The target here was 30S ribosomal protein S24e, a protein of the small ribosomal subunit, and the chain we worked with reads: MDETILTLHPQGKKGVRIDRSKYDAMKNTLLQTLATRPLTHDELTNAVVKALKGKFQGSIRWYMEATKLDLEARKVIERVPGEAHDVYRVKKG

Our binder was a nanobody, a single antibody domain that reaches its target mainly through three loops, CDR1, CDR2 and CDR3. It started out as: QVQLVESGGGLVQAGGSLRLSCTASGYPFSKLFMAWYRQAPGKERELVAAILTFGGTIYADSVKGRFTISRDNTKNTVSLQMDSLKPEDTAVYYCNANRFDSDSWELYSFWGQGTQVTVSS

Predicted complex (target, then binder):
């Protein structure tokens, strides 16, 4: 029985419906990666691609962007304020 | 809660090899993502390598091609194979275990006591 999630978008735009297992795998990978340190978008992409290469069905980059936007909208991760580049970190509780 | 026991440190000549090992207990190991950090005197602690619950790996640029992180979920161990060691690798190496709370997604981190690696020239 397949489970899906409708992702959120931080600007309130229409999200996408994706398989729950792929969302969970990507969420865990994003959060585990950002737990090491805050990363630019390029650094995060490179690390996630390396971590999931050969272990993820589907486009790693597409699912990463969809999941990252959802996590931003849910305030689980954030862009670091005042940075000239997109730098992301796990939001402090 | 999560207890970490490191082993395998020591003194080695430049160009040599060491293998660090860390055994975790107190939480399901397959749900932990593991890392090795190191700290040299007077410097900030830095990530050396991490291995995610799915087996994906992350390395610091300074150790790529020389160090290999691996995990064995049947023995609850994470290992760091360190080859082509340089004096710059001299540091206390810390085993690190992490998990997220399933509801709040708060990060919980656990640290070993550290093991000294000394690389002589």
């Amino acid at each position: 029985m397949d489970e899906t999630i409708l992702t959120l978008h931080p600007q309130g735009k229409k999200g996408v419906r994706i398989d729950r297992s792929k969302y969970d795998a990507m969420k865990n990978t994003l959060l585990q990666t950002l737990a090491t340190r805050p990363l630019t978008h390029d650094e995060l992409t490179n690390a996630v691609v390396k971590a999931l290469k050969g272990k993820f069905q589907g486009s790693i980059r597409w699912y990463m962007e969809a999941t990252k936007l959802d996590l931003e909208a849910r305030k689980v991760i954030e862009r670091v304020p005042g940075e000239a580049h997109d730098v992301y970190r796990v939001k402090k509780g | 809660q999560v207890q970490l026991v490191e082993s395998g440190g020591g003194l080695v000549q430049a160009g040599g090899s060491l293998r660090l090992s860390c055994t975790a207990s107190g939480y399901p190991f397959s749900k932990l993502f593991m890392a090795w950090y190191r700290q040299a005197p007077g410097k900030e602690r830095e990530l050396v390598a991490a291995i995610l619950t799915f087996g994906g790996t992350i390395y610091a640029d300074s150790v790529k091609g020389r160090f290999t992180i691996s995990r064995d979920n049947t023995k609850n161990t994470v290992s760091l194979q360190m080859d082509s060691l340089k004096p710059e690798d001299t540091a206390v190496y810390y085993c690190n275990a992490n998990r997220f709370d399933s509801d709040s997604w708060e990060l919980y981190s656990f640290w070993g006591q550290g093991t000294q690696v000394t690389v002589s020239s």

Residues in both chains were numbered straight along the sequence, so these are not standard antibody numbers. Everything you will hear was computed: we inferred the effect of each substitution from how favorably a structure prediction model judged the interface, and nothing was measured at the bench.

In the starting model, the nanobody sat on a target helix running through K27, L31, Q32, A35 and T36. From CDR1, F33 lay against Q32 and A35. From CDR2, L52 and T53 met Q32, with T53 hydrogen-bonding to it through both backbone and side chain, while I58 touched T33. L47, a framework residue, leaned on T36. CDR3 brought F100 onto L31 and Q32, W105 onto K27, N28 and L31, and L107 onto A35.

Round one was L52E, in CDR2. Affinity of the binder for the target, with the starting design as reference, was predicted to decrease sharply. L52 had rested on the target's Q32; for E52 the model found no placement it could trust, so we had no new contacts to read. A likely reason is that a charged side chain was a poor replacement for a greasy one at a packed spot. The starting design remained the working design.

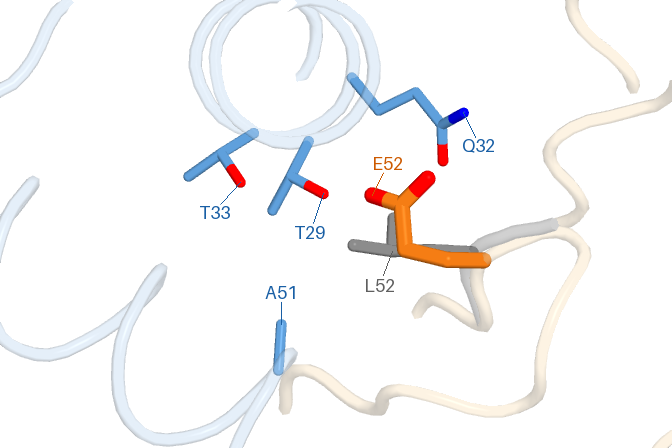
L52E, with the old side chain in gray, the new one in orange and target residues T29, Q32, T33 and A51 in blue; the variant is laid onto the earlier pose. Here and below, any dashes link polar atoms that lie close in one sampled model; some don't hold up in repeat predictions, and the text doesn't count them.

Round two returned to that position and added one in CDR3: L52Y/W105M. With this pair, the binder was predicted to hold the target much more firmly. Y52 kept Q32, added T33 and A51, and hydrogen-bonded to T33. M105 left the helix residues W105 had covered and settled on V76. F33 gained T36, while I58 let go of T33. Tyrosine's mix of ring and hydroxyl probably suited this partly polar patch, though the two changes were never separated. The double variant became the working design.

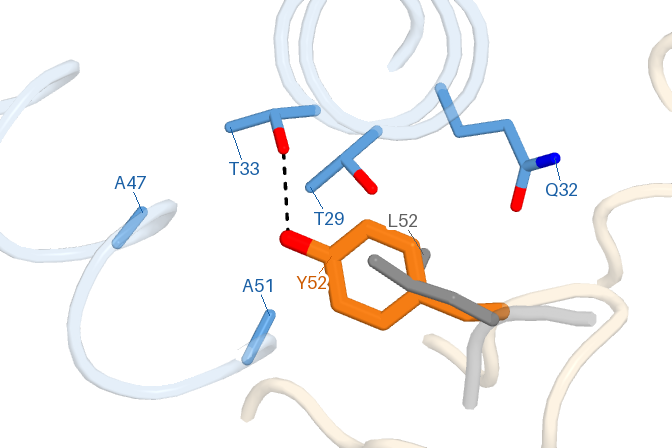
L52Y beside target residues T29, Q32, T33, A47 and A51.

Round three stayed in CDR2 with Y52V/G56L. Binding came out much weaker than for the working design, again as a prediction. Y52 had its packing and its hydrogen bond to T33; G56 had only grazed K55. Neither new side chain could be placed with confidence. Valine has no ring and no hydroxyl, which may explain part of the loss, but G56L could have contributed too. We kept Y52 and G56.

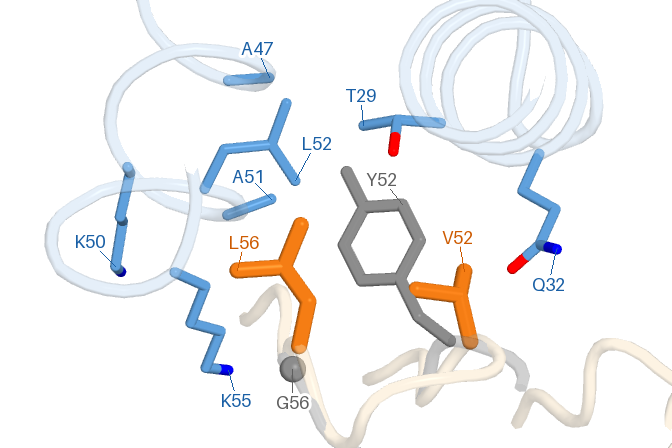
Y52V and G56L laid onto the earlier pose, with target residues T29, Q32, A47, K50, A51, L52 and K55.

Round four moved to the end of CDR3 with E106R/Y108E. The pair probably improves binding, by a plain margin in the model. Neither original residue had a steady contact with the target. R106 now lay against G93, near the target's C-terminal end, while E108 still touched nothing consistently. Arginine's length may have helped it reach G93, but the contacts cannot tell us what Y108E did. Both substitutions went into the working design.

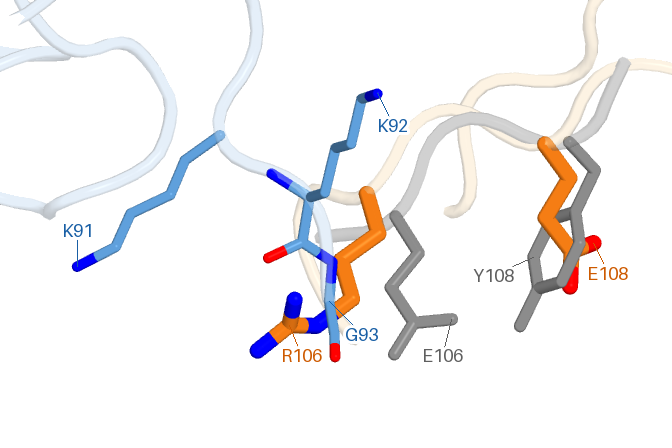
E106R and Y108E near target residues K91, K92 and G93.

Round five was a single substitution in CDR2, G56Y. Affinity for the target, measured against the working design only in the computed sense, was predicted to increase plainly. G56 had little to offer K55, whereas Y56 packed on K50 and A51. Elsewhere, F100 picked up K27 and M105 picked up R74. K64 no longer sat near the like-charged K50, though R106 now came close to K91, also a like charge. The simplest reading is that a ring gave this spot a packing surface that glycine lacks. G56Y was carried forward.

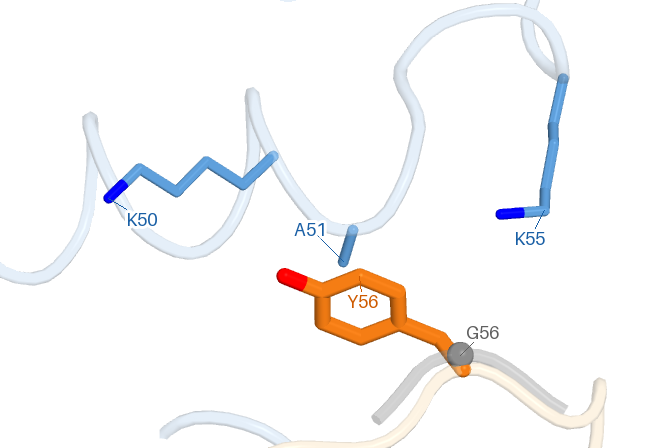
G56Y beside target residues K50, A51 and K55.

Round six tested neighbors in CDR3, R106Y/L107F. With them, the binder was predicted to hold the target far less firmly. In the working design, R106 packed along K91, K92 and G93 and its side chain hydrogen-bonded to the backbone of K75; Y106 kept no steady contact. F107 still covered A35, V90 and K92, as L107 had, but the backbone hydrogen bonds to K91 and G93 were gone. F100 also lost K27. Those missing hydrogen bonds may account for much of the drop, though we could not divide it between the two substitutions. The working design stood.

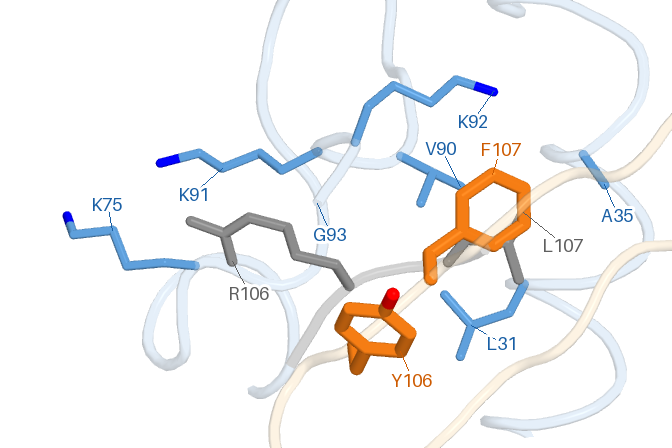
R106Y and L107F with target residues L31, A35, K75, V90, K91, K92 and G93.

Round seven was Y52T/Y56G, both in CDR2. Predicted binding came out much weaker than for the working design. Y52 had covered Q32, T33 and A51, and Y56 had covered K50 and A51; neither replacement had a reliable modelled position. Threonine retains a hydroxyl but no ring, and glycine has no side chain to pack, so lost aromatic surface is a reasonable suspicion. Both tyrosines stayed.

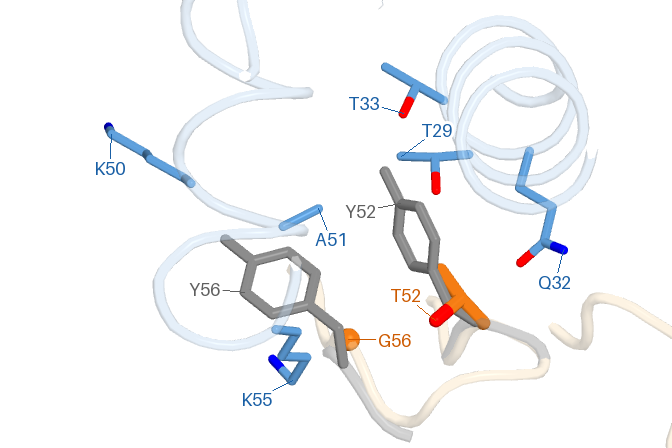
Y52T and Y56G laid onto the earlier pose, with target residues T29, Q32, T33, K50, A51 and K55.

Round eight paired CDR1 with CDR3 in F33I/L107I. Together they probably impair binding, and the predicted loss was large. I33 kept Q32 but dropped A35 and T36. I107 kept A35 but lost V90, K92 and the backbone hydrogen bonds. The whole pose shifted: Y52 gave up Q32 and its hydrogen bond to T33, while Y37 formed one to the backbone of T36. Isoleucine is greasy too, so hydrophobic character alone was evidently not enough, but the shift blurs any finer explanation. Neither substitution was kept.

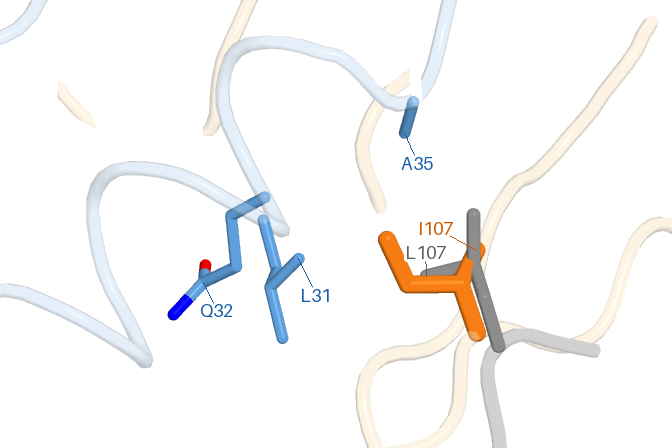
L107I beside target residues L31, Q32 and A35, with the old binder laid onto the new pose.

Round nine was F54L/L107V, one in CDR2 and one in CDR3. Relative to the working design, affinity was predicted to decrease by a wide margin. F54 had packed on A51 and K55; L54 only brushed L52 and K55. V107 held V90 but lost A35, K92 and the backbone hydrogen bonds. Both new side chains were smaller, which may be why contact thinned, with the blame shared between them. The working design was unchanged.

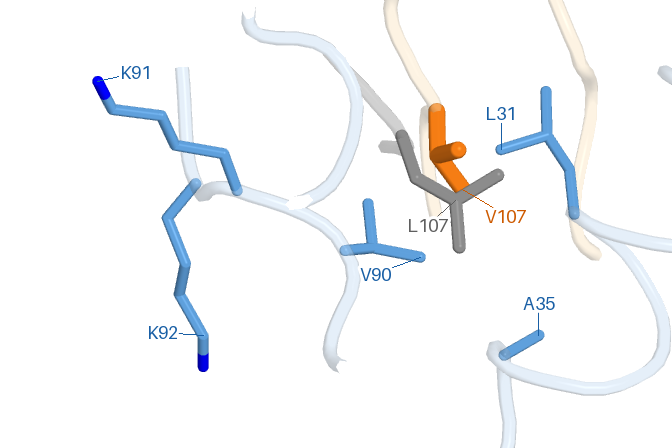
L107V beside target residues L31, A35, V90, K91 and K92.

Round ten was I58Y/F100E. With these two, the binder was predicted to hold the target much less firmly. Y58 packed on R37, where I58 had barely met T36. E100 formed a salt bridge with K27 and stayed on L31, but F100's contact with V76 disappeared. R106 also lost K91 and K92. One attractive charge pair apparently did not make up for a lost aromatic side chain and the changes around it. We held on to I58 and F100.

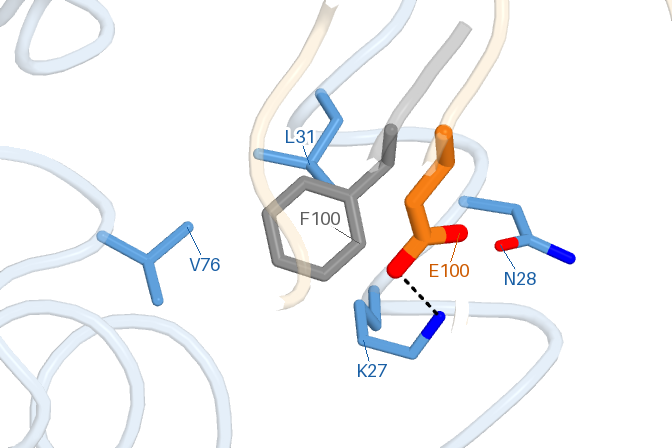
F100E beside target residues K27, N28, L31 and V76.

Round eleven was M105I alone, in CDR3. Binding was predicted to come out plainly weaker than for the working design. M105 had touched R74 and V76; I105 kept only V76. R106 also dropped K91, and L107 lost its backbone hydrogen bond to G93. Methionine's longer, more flexible side chain probably served this spot better than branched isoleucine. M105 stayed.

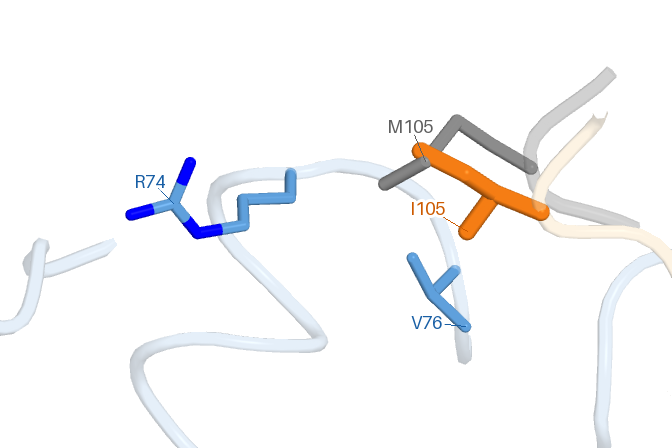
M105I beside target residues R74 and V76.

Round twelve was Y56F, again alone, in CDR2. It probably makes no difference to binding, as far as the model could tell. F56 packed on K50 and A51 just as Y56 had. The ring seemed to do the work here, with the hydroxyl adding little. With nothing gained, Y56 stayed in the working design.

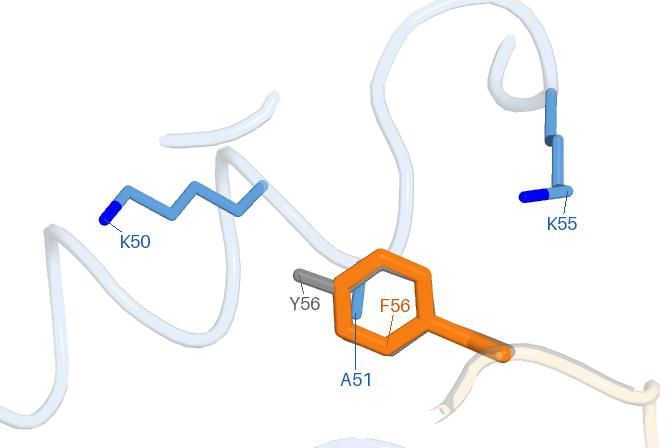
Y56F beside target residues K50, A51 and K55.

Round thirteen was R106E/L107M, in CDR3. Affinity was predicted to decrease plainly against the working design. E106 had no steady contact in place of R106's packing and its hydrogen bond to K75. M107 kept V90 but lost A35, K92 and the backbone hydrogen bonds. Glutamate might look attractive beside lysines, yet opposite charge alone evidently did not secure a contact. R106 and L107 remained.

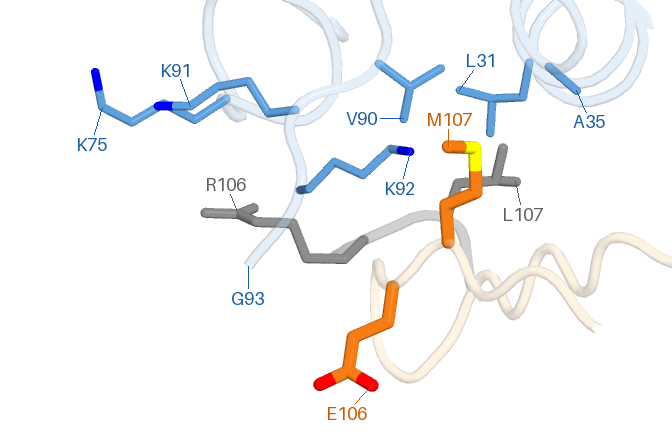
R106E and L107M with target residues L31, A35, K75, V90, K91, K92 and G93.

Round fourteen kept the same first change with a different partner, R106E/L107D. With this pair, the binder was predicted to hold the target far less firmly, and neither side chain could be placed reliably. Set beside the previous round, only residue 107 differed, and aspartate fared worse than methionine. That fits a position facing A35 and V90, where a charged side chain should be unwelcome. The working design stood.

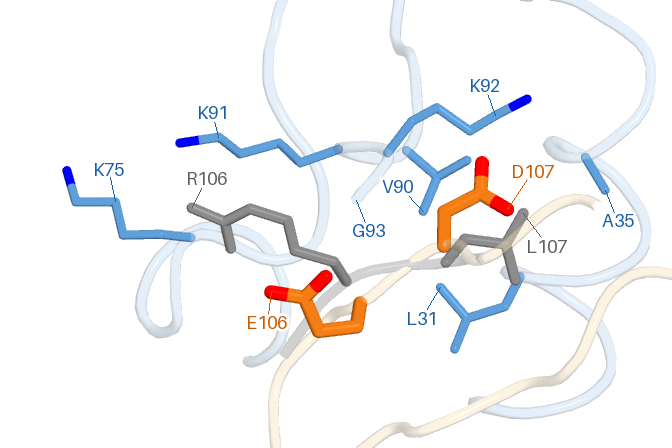
R106E and L107D laid onto the earlier pose, with target residues L31, A35, K75, V90, K91, K92 and G93.

Round fifteen was F33R/T53S, in CDR1 and CDR2. Predicted binding came out much weaker than for the working design. F33 had packed on Q32, A35 and T36, and T53 had both packed on Q32 and hydrogen-bonded to it; the model gave no dependable position for R33 or S53. Serine is close to threonine, so the charge at 33 is the likelier culprit, but that split was not tested. Both original residues stayed.

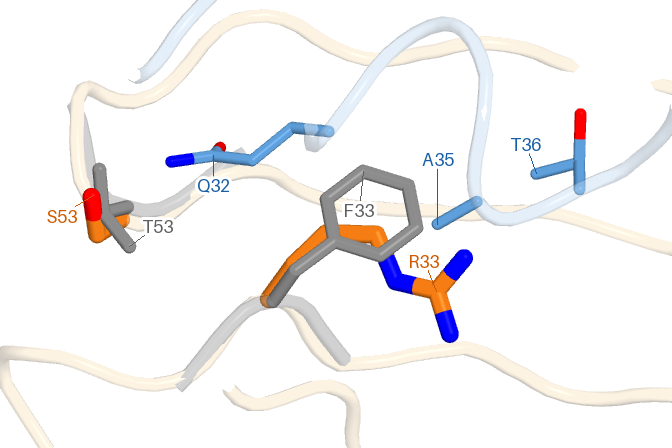
F33R and T53S laid onto the earlier pose, with target residues Q32, A35 and T36.

Round sixteen was Y52F/R106E. The pair probably impairs binding, with a large predicted loss. F52 still packed on Q32 and T33 but lost A51 and the hydrogen bond to T33. E106 touched G93 only. F54 lost K55, F100 lost K27 and M105 lost R74. Losing tyrosine's hydroxyl may have mattered at 52, though R106E clouds the case. Neither substitution was adopted.

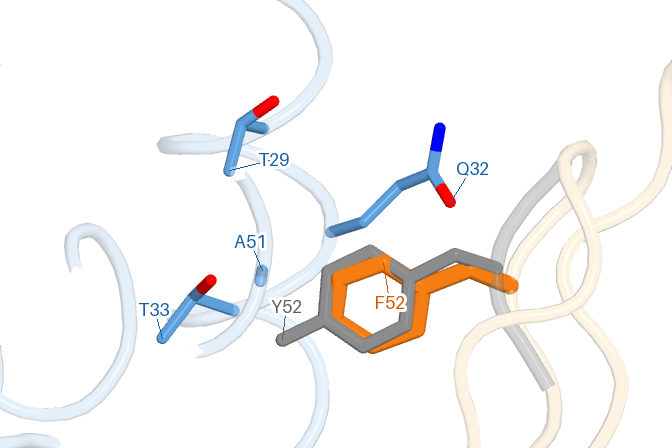
Y52F beside target residues T29, Q32, T33 and A51.

So the best design overall was the one from round five, carrying L52Y, G56Y, W105M, E106R and Y108E, and predicted to bind far better than the start: QVQLVESGGGLVQAGGSLRLSCTASGYPFSKLFMAWYRQAPGKERELVAAIYTFGYTIYADSVKGRFTISRDNTKNTVSLQMDSLKPEDTAVYYCNANRFDSDSMRLESFWGQGTQVTVSS

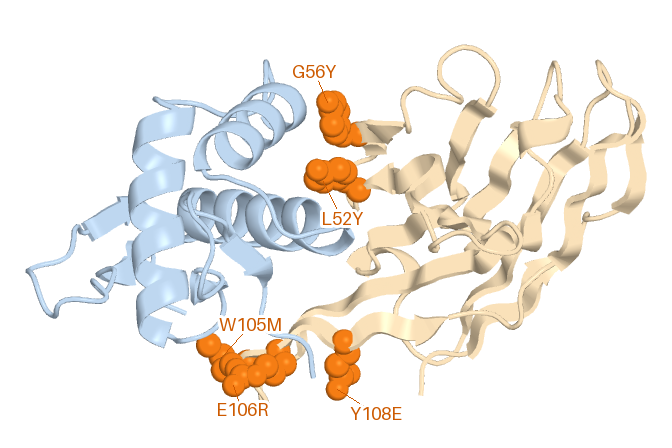
The whole final complex, target in pale blue and binder in pale orange, with side chains that differ from the start as orange spheres.

What did this target want from a binder? The predictions favored aromatic side chains from CDR1 and CDR2 over the helix and the neighboring K50 to K55 stretch. Position 56 gave the clearest lesson: tyrosine beat glycine, and phenylalanine matched it. At 52, tyrosine was the best choice seen, packing and hydrogen-bonding to T33; glutamate failed there on its own, while valine, threonine and phenylalanine failed only in company. F33 and F54 looked worth keeping, as did T53 for its hydrogen bonds to Q32, though their replacements were always tested in pairs.

In CDR3, the predictions favored F100 against K27, L31 and V76, and a flexible methionine at 105, which beat isoleucine in a clean test. Leucine at 107 joined packing on A35, V90 and K92 to backbone hydrogen bonds with K91 and G93. Every replacement there came with a partner, but none did well, and aspartate looked worse than methionine. Arginine at 106 was the best seen, despite its like-charged neighbor K91, and pairs carrying glutamate there all lost ground.

The advice, then, is to avoid charge at the packed positions 52 and 107, to be wary of it at 33 and 100, and not to expect a negative charge to pay off simply because lysines are nearby. Whether any of these designs truly binds is still unknown.